# Interface edits in a nanobody designed against LSm3

The target is the probable U6 snRNA-associated Sm-like protein LSm3 from Eimeriidae.

Target sequence: MKTAQVLQEPLDIARLSMEGPVFVKCRGERQLKGTLHAYDVHLNLVLADAEETVTVVDETTNKLSKTVRKMPLIFVRGDAVVLLSPLEA

Starting nanobody (VHH), numbered sequentially along the chain: EVQLVESGGGTVQPGGSLRLSCEVSGTDVSDSVMGWDRQAPGKQRELVATIFPDDSTNYADSVKGRFAISRDKDKNTVYLEMNNLKPEDTAVYYCDVIDLRSDRDVLVASWGQGTQVTVSS

Backbone model:
């Protein structure tokens, strides 16, 4: 039985996280959680049952606000991905 | 406006085969991420197959080796070939499209009304 290697690359994390819950941090204070259904070599992702959290500053009030949306199926552009991690150990 | 019309569903015996079709209008299937998902009664919707513009594909583990996704660019149509069908494949099958012509970082899929597939002895 081989011990698991430490995961150093995003594509290795994606390969091992297929069909499981993942967390994706994107640029622009956007966070996504969902089931990783598909990915490609550019780290474009297809997420199912996704939950998006976006944090923005309201320029009128200077207050931080968060918008949470649930979406059945989304595509995430790979050049927008800052971090991909599994949600289950 | 993107529209998808699925067809080709029906009733088959276990071990049988079906080919589903999805006619797409409002976008080009070659510029889109296309997919199929399914929903059985009382269960959550499950993604089954995806095809990317570069023709790379991904499948759910439950259908690998039995299902194949493809597209015909001349007919702007996406197919799902289903072989060795099992009773657990019984579901409404939906075609999905994610139109990549937008430059947004996160793009939301559209889907059709679905076609019923029933596998029973």
């Amino acid at each position: 039985m081989k011990t698991a290697q430490v995961l150093q690359e995003p594509l290795d994390i994606a390969r091992l996280s297929m069909e499981g819950p993942v967390f994706v941090k994107c640029r622009g204070e956007r966070q996504l959680k969902g089931t990783l259904h598909a990915y490609d070599v550019h780290l474009n992702l297809v997420l199912a049952d996704a939950e998006e959290t976006v944090t923005v500053v309201d320029e009128t009030t200077n207050k931080l606000s968060k918008t949470v949306r649930k979406m059945p199926l989304i595509f995430v552009r790979g050049d927008a991905v800052v971090l991909l991690s599994p949600l289950e150990a | 406006e993107v529209q998808l019309v699925e067809s080709g569903g029906g009733t088959v015996q276990p071990g049988g085969s079906l080919r589903l079709s999805c006619e797409v209008s409002g976008t080009d299937v070659s510029d889109s991420v296309m997919g199929w998902d399914r929903q059985a009664p009382g269960k959550q919707r499950e993604l089954v197959a995806t095809i990317f513009p570069d023709d790379s594909t991904n499948y759910a583990d439950s259908v690998k080796g039995r299902f194949a996704i493809s597209r015909d660019k001349d007919k702007n149509t996406v197919y799902l070939e289903m072989n060795n069908l099992k009773p657990e494949d019984t579901a409404v099958y939906y075609c999905d499209v994610i139109d990549l012509r937008s430059d947004r970082d996160v793009l939301v899929a559209s889907w059709g009304q679905g076609t019923q597939v029933t596998v029973s002895s």

All structures and binding outcomes described here are computational predictions, not measurements.

## CDR3 and the neighboring CDR2 surface

The first step changes binder leucine 100 to alanine, arginine 104 to phenylalanine and leucine 107 to methionine. Predicted binding is greatly reduced, and the starting design remains the incumbent. In that design, Leu100 and Leu107 rest against target Phe75, while the backbones of Leu100 and Arg104 hydrogen-bond to target Arg77. The variant cannot be placed reliably on the target, so poorer hydrophobic cover of Phe75 is only a possible cause.

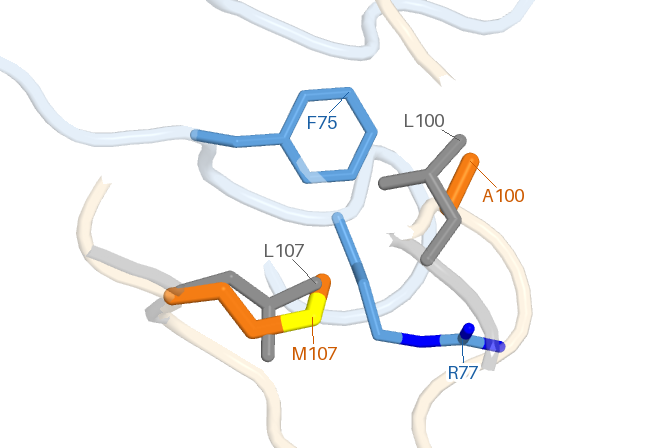
Leucine 107 to methionine and leucine 100 to alanine near target Phe75 and Arg77, with old side chains in gray, new ones in orange and target residues in blue. Dashes in these pictures mark polar contacts in a single prediction; some don't hold up in repeat predictions, and the text doesn't count them.

Next, phenylalanine 52 to tyrosine is combined with arginine 104 to aspartate and leucine 107 to phenylalanine. The set is computed to be highly unfavorable. Binder Phe52 ordinarily lies on target Ala38, Val46 and Phe75, sharing the last with binder Leu107. An added hydroxyl and a bulkier neighbor may fit this nonpolar patch poorly, but no dependable complex is available to show it.

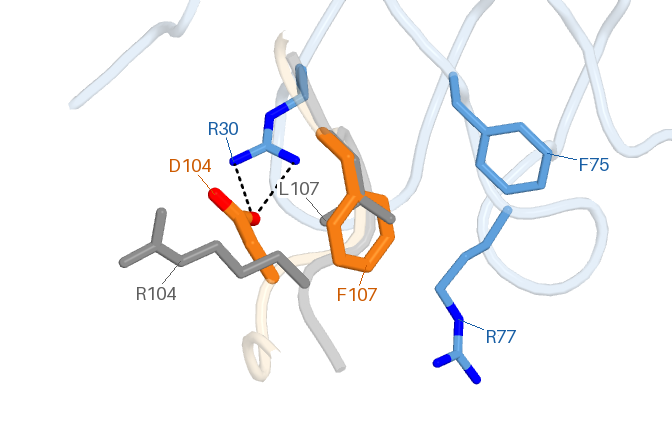
Leucine 107 to phenylalanine and arginine 104 to aspartate, with target Arg30, Phe75 and Arg77.

A variant carrying threonine 50 to leucine, aspartate 96 to glutamate, aspartate 105 to glutamine and alanine 109 to threonine is expected to be a much weaker binder. In the incumbent, Thr50 hydrogen-bonds to target His37, Asp105 forms a salt bridge with target Arg27, and Asp96 and Ala109 contact target Leu73. The new geometry is uncertain, although a leucine side chain cannot make that hydrogen bond and glutamine lacks the charge for the salt bridge.

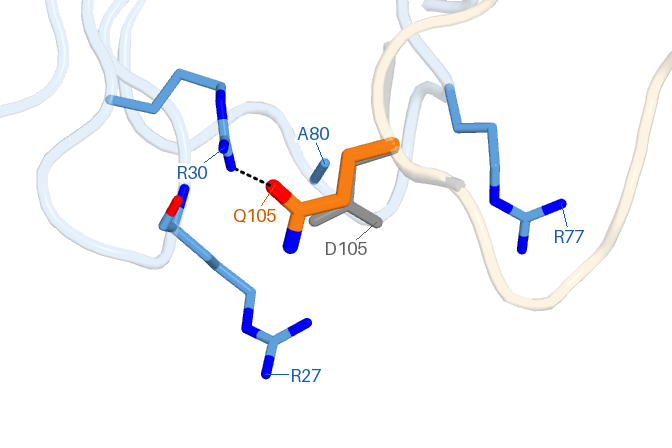
Aspartate 105 to glutamine beside target Arg27, Arg30, Arg77 and Ala80.

With tyrosine 59 to lysine, serine 102 to glycine and arginine 104 to leucine, predicted binding is essentially unchanged, and the incumbent is retained. Binder position 59 gives up only a marginal contact with target Glu19. Gly102 and Leu104 still hydrogen-bond to target Arg77 through their backbones, which probably explains why these side chains can be exchanged.

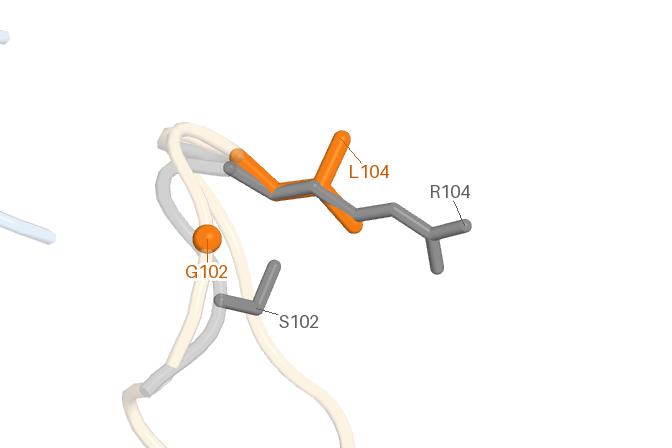
Serine 102 to glycine and arginine 104 to leucine, with no target residue near enough to be drawn.

The following step joins phenylalanine 52 to tyrosine with aspartate 103 to alanine and leucine 107 to tyrosine. Predicted affinity is far lower. Binder Asp103 only grazes target Arg77, whereas Phe52 and Leu107 both engage target Phe75. The tyrosines are therefore the likelier cause, though the variant has no trustworthy bound arrangement in which to check this.

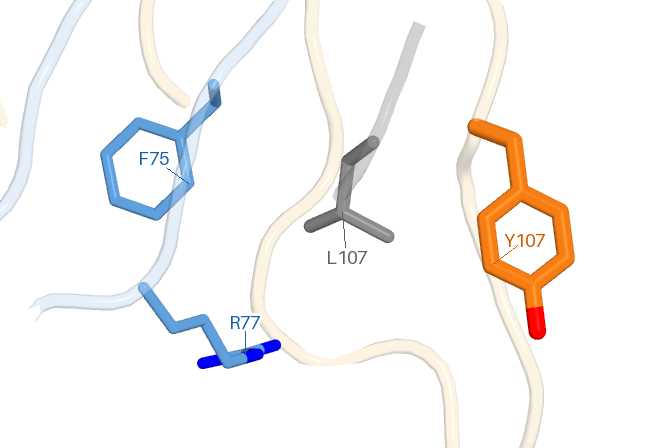
Leucine 107 to tyrosine, overlaid on the earlier design's pose, with target Phe75 and Arg77.

Asparagine 58 to lysine, arginine 104 to proline, leucine 107 to alanine and valine 108 to proline are together computed to be strongly unfavorable. Binder Lys58 still meets target Ala38. Ala107 keeps the main-chain hydrogen bond with target Phe75 but loses the side-chain packing, and Pro108 only brushes target Met71, against which valine sat. The backbone bonds from binder positions 100, 102 and 104 to target Arg77 all disappear, suggesting a disturbance that spreads through the loop.

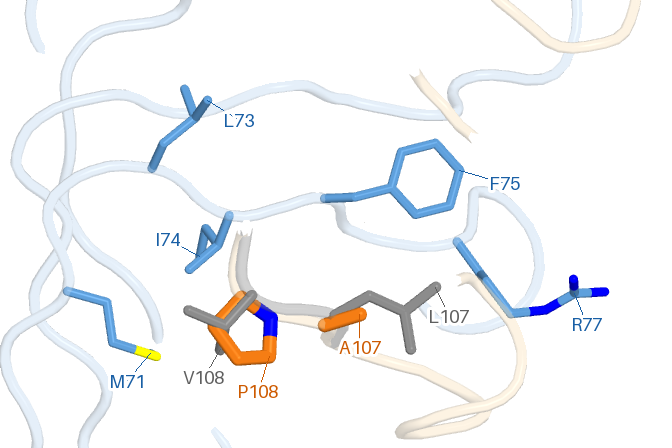
Leucine 107 to alanine and valine 108 to proline along target Met71, Leu73, Ile74 and Phe75.

Another step changes aspartate 103 to glutamate, aspartate 105 to asparagine and valine 106 to leucine. Predicted binding is sharply reduced. Asparagine resembles binder Asp105 in shape but cannot form its salt bridge with target Arg27, and leucine adds bulk where Val106 meets target Ile74. Either could matter, and the variant's placement is too uncertain to distinguish them.

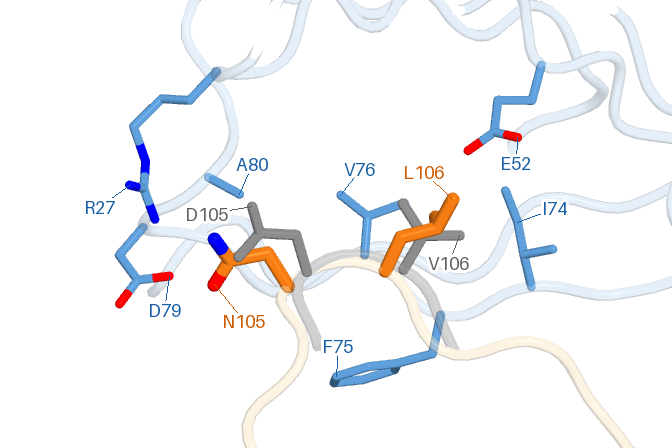
Valine 106 to leucine and aspartate 105 to asparagine, with target residues including Arg27, Ile74, Asp79 and Ala80.

## The base of CDR3 and the target strand from Leu73 to Phe75

The single edit aspartate 96 to tryptophan is computed to be favorable, and the variant becomes the incumbent. Both side chains contact target Leu73, but a large aromatic ring plausibly suits this nonpolar residue better than a carboxylate, which is costly to shield from water. Elsewhere, binder Phe52 gains contact with target Asp40, and binder Ile98 with target Ile74. The gain comes even though binder Leu47 parts from target Ala48 and Leu73, and binder Thr50 loses its hydrogen bond to target His37.

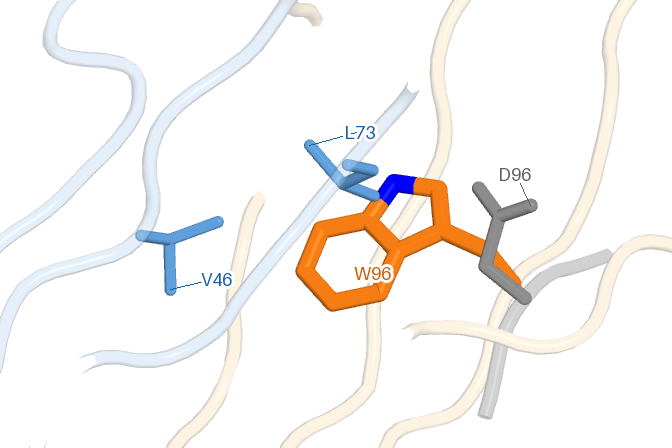
Aspartate 96 to tryptophan beside target Val46 and Leu73.

On the Trp96 background, arginine 104 to serine, valine 106 to serine and leucine 107 to glycine give a far lower predicted affinity. Binder Ser106 stays on target Ile74 and adds a hydrogen bond to target Arg30, but Ser104 loses the bond to target Arg77. Gly107 preserves the main-chain bond with target Phe75 while offering no side chain to cover the ring. Backbone pairing alone appears insufficient here, although the edits are not separated.

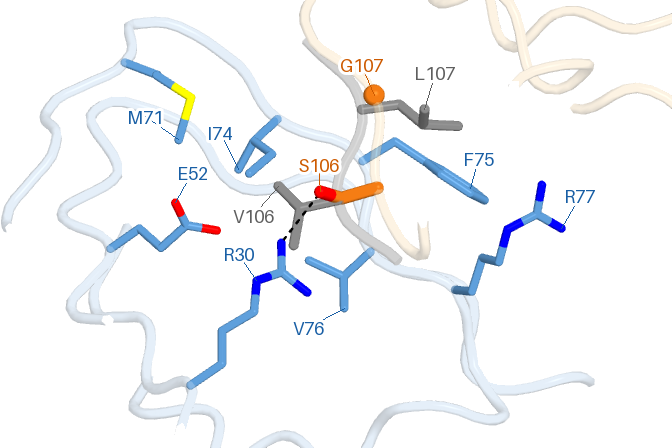
Valine 106 to serine and leucine 107 to glycine, with target residues including Arg30, Ile74, Phe75 and Arg77.

The next variant carries leucine 100 to serine, serine 102 to threonine, leucine 107 to tryptophan and valine 108 to isoleucine. It is expected to be a much weaker binder than the incumbent. Both leucines that contact target Phe75 are replaced, one by a small polar residue and the other by a much larger ring. This may spoil the fit, but no convincing binding mode emerges.

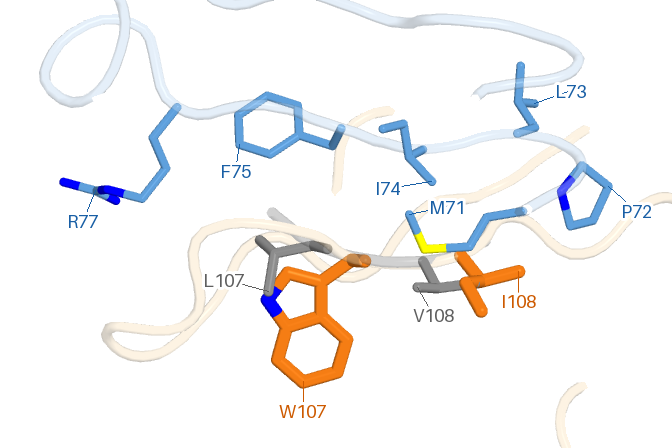
Leucine 107 to tryptophan and valine 108 to isoleucine along target Met71 through Phe75, with Arg77.

## CDR2 near target His37 to Asp40, and the adjoining CDR3 contacts

When serine 56 to arginine accompanies leucine 107 to serine and alanine 109 to glutamine, predicted binding is greatly reduced. Binder Arg56 reaches target Tyr39 and Asp40, hydrogen-bonding to the former. In CDR3, however, Ser107 loses the main-chain bond with target Phe75, and Gln109 bonds to the backbone of target Leu73 without the former backbone-to-backbone pairing. Binder Ile98 also leaves target Ile74, and Arg104 loses its bond to target Arg77. The pattern suggests that CDR3 loosens from the target strand.

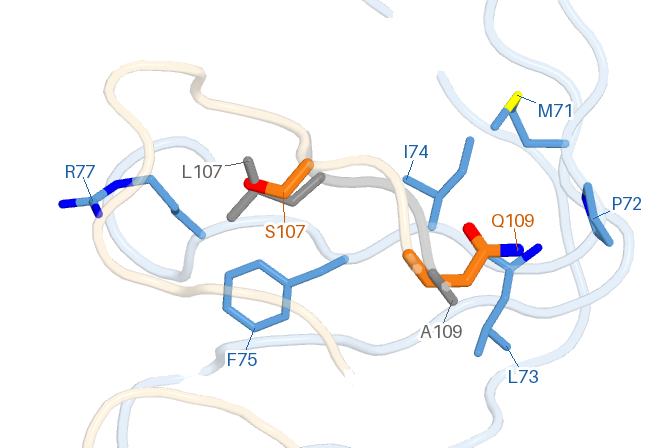
Leucine 107 to serine and alanine 109 to glutamine, with target Met71 through Phe75 and Arg77.

Serine 56 to arginine alone leaves predicted binding about the same and is not carried forward. Where serine scarcely reached target Asp40, arginine forms a salt bridge with it. Binder Trp111 gains contact with target Pro72, while binder Asn58 loses a hydrogen bond to the backbone of target Tyr39, so gains and losses may cancel. This result points to the CDR3 edits as the likely liability in the preceding step.

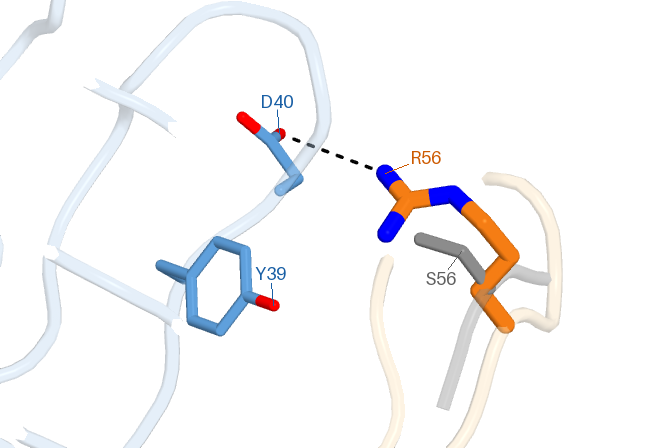
Serine 56 to arginine beside target Tyr39 and Asp40.

The combination of asparagine 58 to lysine, aspartate 105 to threonine, leucine 107 to tryptophan and valine 108 to leucine is computed to be very unfavorable. Binder Trp107 lies against target Phe75 and Arg77, and binder Asp103 gains a salt bridge with that arginine. These additions apparently fail to offset the losses. Thr105 engages neither target Arg27 nor Ala80, Lys58 lacks the bond to the target Tyr39 backbone, and Leu100 and Ser102 no longer bond to target Arg77.

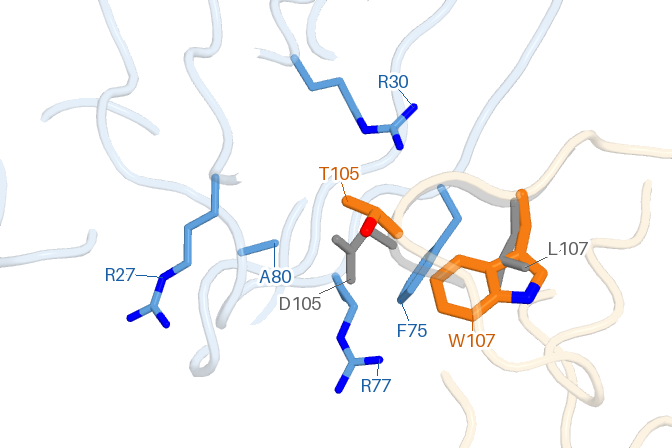
Aspartate 105 to threonine and leucine 107 to tryptophan among target Arg27, Arg30, Phe75, Arg77 and Ala80.

After isoleucine 98 to threonine, leucine 100 to glycine and aspartate 105 to asparagine, predicted affinity is much lower. Binder Thr98 retains target Phe75 but loses Ile74, and Gly100 makes no persistent contact. Asn105 keeps its main-chain bond to target Arg77 but not the salt bridge with target Arg27. The bonds from binder Ser102 and Arg104 to Arg77 also vanish, so nonpolar and polar losses may both contribute.

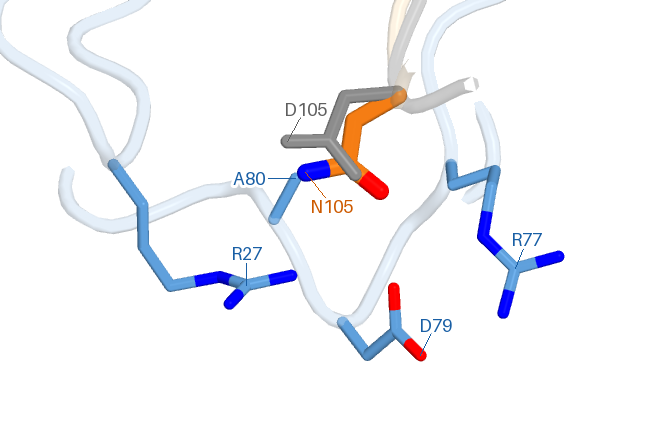
Aspartate 105 to asparagine near target Arg27, Arg77, Asp79 and Ala80.

The next step introduces methionine 34 to serine, proline 53 to leucine, asparagine 58 to isoleucine and valine 108 to proline. Predicted binding is improved, and all four edits enter the incumbent. Binder Ile58 keeps contact with target Ala38 and exchanges the bond to the target Tyr39 backbone for packing against target Met18, a reasonable match for an aliphatic side chain. Positions 34 and 53 have no stable target contact before or after, and Pro108 gives up packing on target Met71 for light contact with Leu73 and Ile74. Ile58 offers the most visible explanation, but no edit can be credited individually.

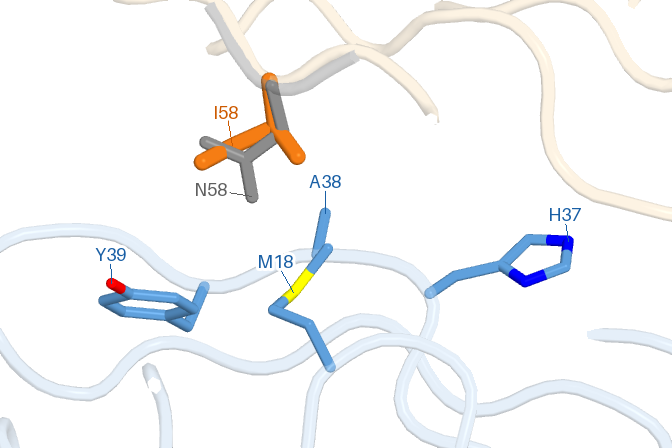
Asparagine 58 to isoleucine with target Met18, His37, Ala38 and Tyr39.

Adding threonine 50 to histidine, aspartate 54 to glycine and serine 56 to arginine yields a design expected to be a stronger binder, which becomes the incumbent. Binder His50 rests on target His37, whereas threonine lay on Ala38, and Arg56 hydrogen-bonds to the target Tyr39 backbone. Gly54 makes no lasting contact, but its flexibility may help neighboring Leu53, which now reaches target Asn44 and Phe75. Binder Trp111 also meets target Pro72. In exchange, binder Asp37 loses a hydrogen bond to target His37, and Ile58 and Trp96 leave target Met18 and Val46, respectively. Since Arg56 alone was neutral earlier, the benefit probably depends on its companions or the altered background.

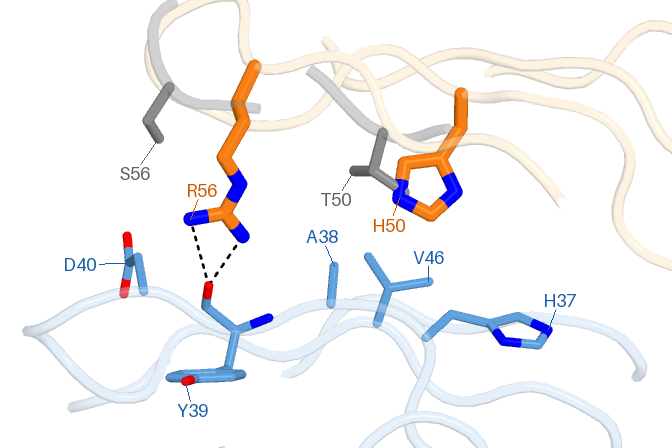
Threonine 50 to histidine and serine 56 to arginine beside target His37 through Asp40 and Val46.

## The loops around target Phe75 and Arg77

Arginine 104 to proline, made alone, is computed to be unfavorable and is not adopted. The backbone hydrogen bond to target Arg77 persists, so the contacts do not explain the result. Because leucine was tolerated here in an earlier combination, proline's restriction of the backbone is a more plausible cause than the loss of charge.

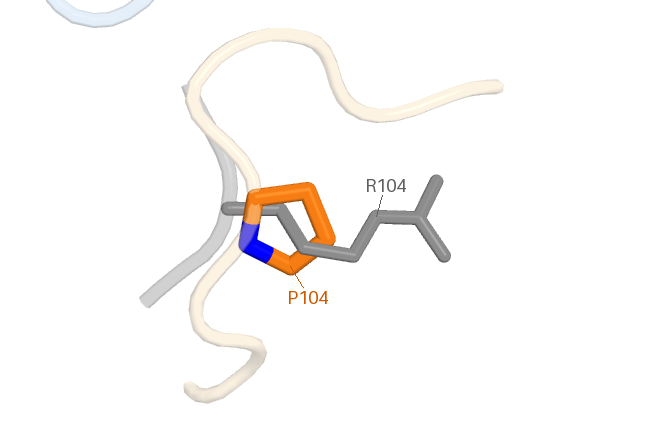
Arginine 104 to proline, with no target residue close enough to appear.

With phenylalanine 52 to tyrosine, leucine 53 to isoleucine, isoleucine 58 to leucine and leucine 107 to serine, predicted affinity is lower. Binder Tyr52 keeps target Ala38 and Val46 but loses Tyr39, Asp40, Asn44 and Phe75. Ile53 no longer reaches target Asn44, Leu58 leaves target Ala38, and Ser107 holds target Phe75 only through the main chain. The bonds from binder positions 100, 102 and 104 to target Arg77 are lost too. Thinner packing around Phe75 probably contributes.

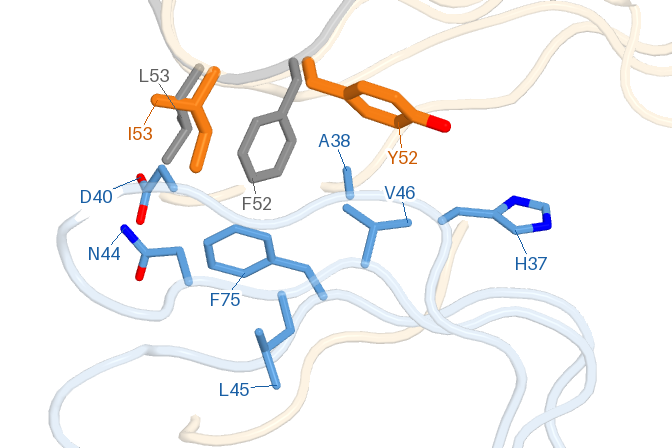
Phenylalanine 52 to tyrosine and leucine 53 to isoleucine, with target residues including Ala38, Asp40, Asn44, Val46 and Phe75.

A step comprising isoleucine 58 to methionine, aspartate 105 to glycine and proline 108 to asparagine leaves predicted binding greatly reduced. Binder Asn108 makes contact with target Met71, but Met58 only skims target Met18, His37 and Ala38. Gly105 retains the main-chain bond with target Arg77 while losing the Arg27 salt bridge and the Ala80 contact. Removing the aspartate also removes a like charge near target Asp79, but any relief appears too small to compensate.

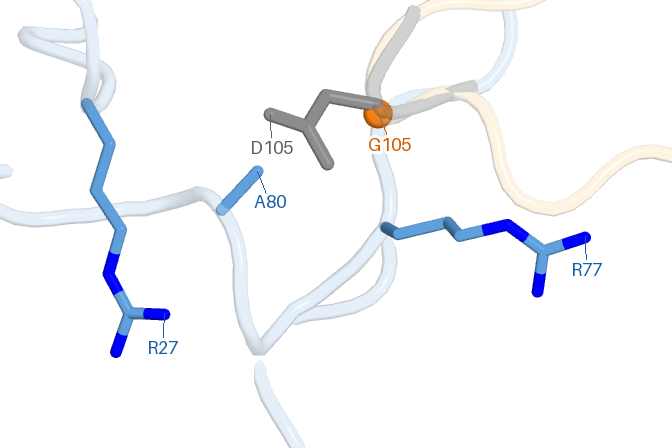
Aspartate 105 to glycine near target Arg27, Arg77 and Ala80.

## The complete interface

The best design overall is the last incumbent, whose predicted affinity is far higher than that of the starting nanobody. It carries Ser34, His50, Leu53, Gly54, Arg56, Ile58, Trp96 and Pro108, and its interface is modelled with confidence.

Final sequence: EVQLVESGGGTVQPGGSLRLSCEVSGTDVSDSVSGWDRQAPGKQRELVAHIFLGDRTIYADSVKGRFAISRDKDKNTVYLEMNNLKPEDTAVYYCWVIDLRSDRDVLPASWGQGTQVTVSS

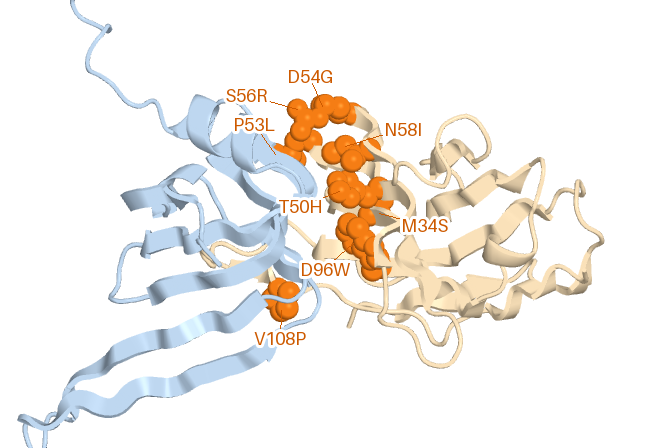
The whole final complex, with the target in pale blue, the binder in pale orange and side chains that differ from the start as orange spheres.

The predictions favor a binder that pairs its CDR3 backbone with the target and surrounds that pairing with nonpolar side chains. Binder Asp105, Leu107 and Ala109 make main-chain bonds with target Arg77, Phe75 and Leu73, respectively. Binder Val33, Phe52, Leu53, Ile98, Leu100 and Leu107 enclose target Phe75. Against target Leu73, tryptophan is preferred to aspartate at binder position 96, the only gain traced to a single edit.

Around this core, the predictions favor aspartate at binder position 105 facing target Arg27, and a loop shape that presents the backbones of positions 100, 102 and 104 to target Arg77. The side chains at 102 and 104 have some freedom. In CDR2, His50, Leu53, Gly54, Arg56 and Ile58 are favored as members of groups, while an added salt bridge to target Asp40 brings no evident benefit by itself.

The computed outcomes argue against proline at binder position 104. They also disfavor every variant that neutralizes Asp105, shrinks Leu100, places tyrosine at position 52 or replaces Leu107, whether with a small residue, methionine or an aromatic one. Those edits always come with others, so their individual costs remain inferred. The predictions thus favor preserving the backbone pairing, the Phe75 cluster and the Arg27 salt bridge, and seeking gains at the base of CDR3 and across CDR2.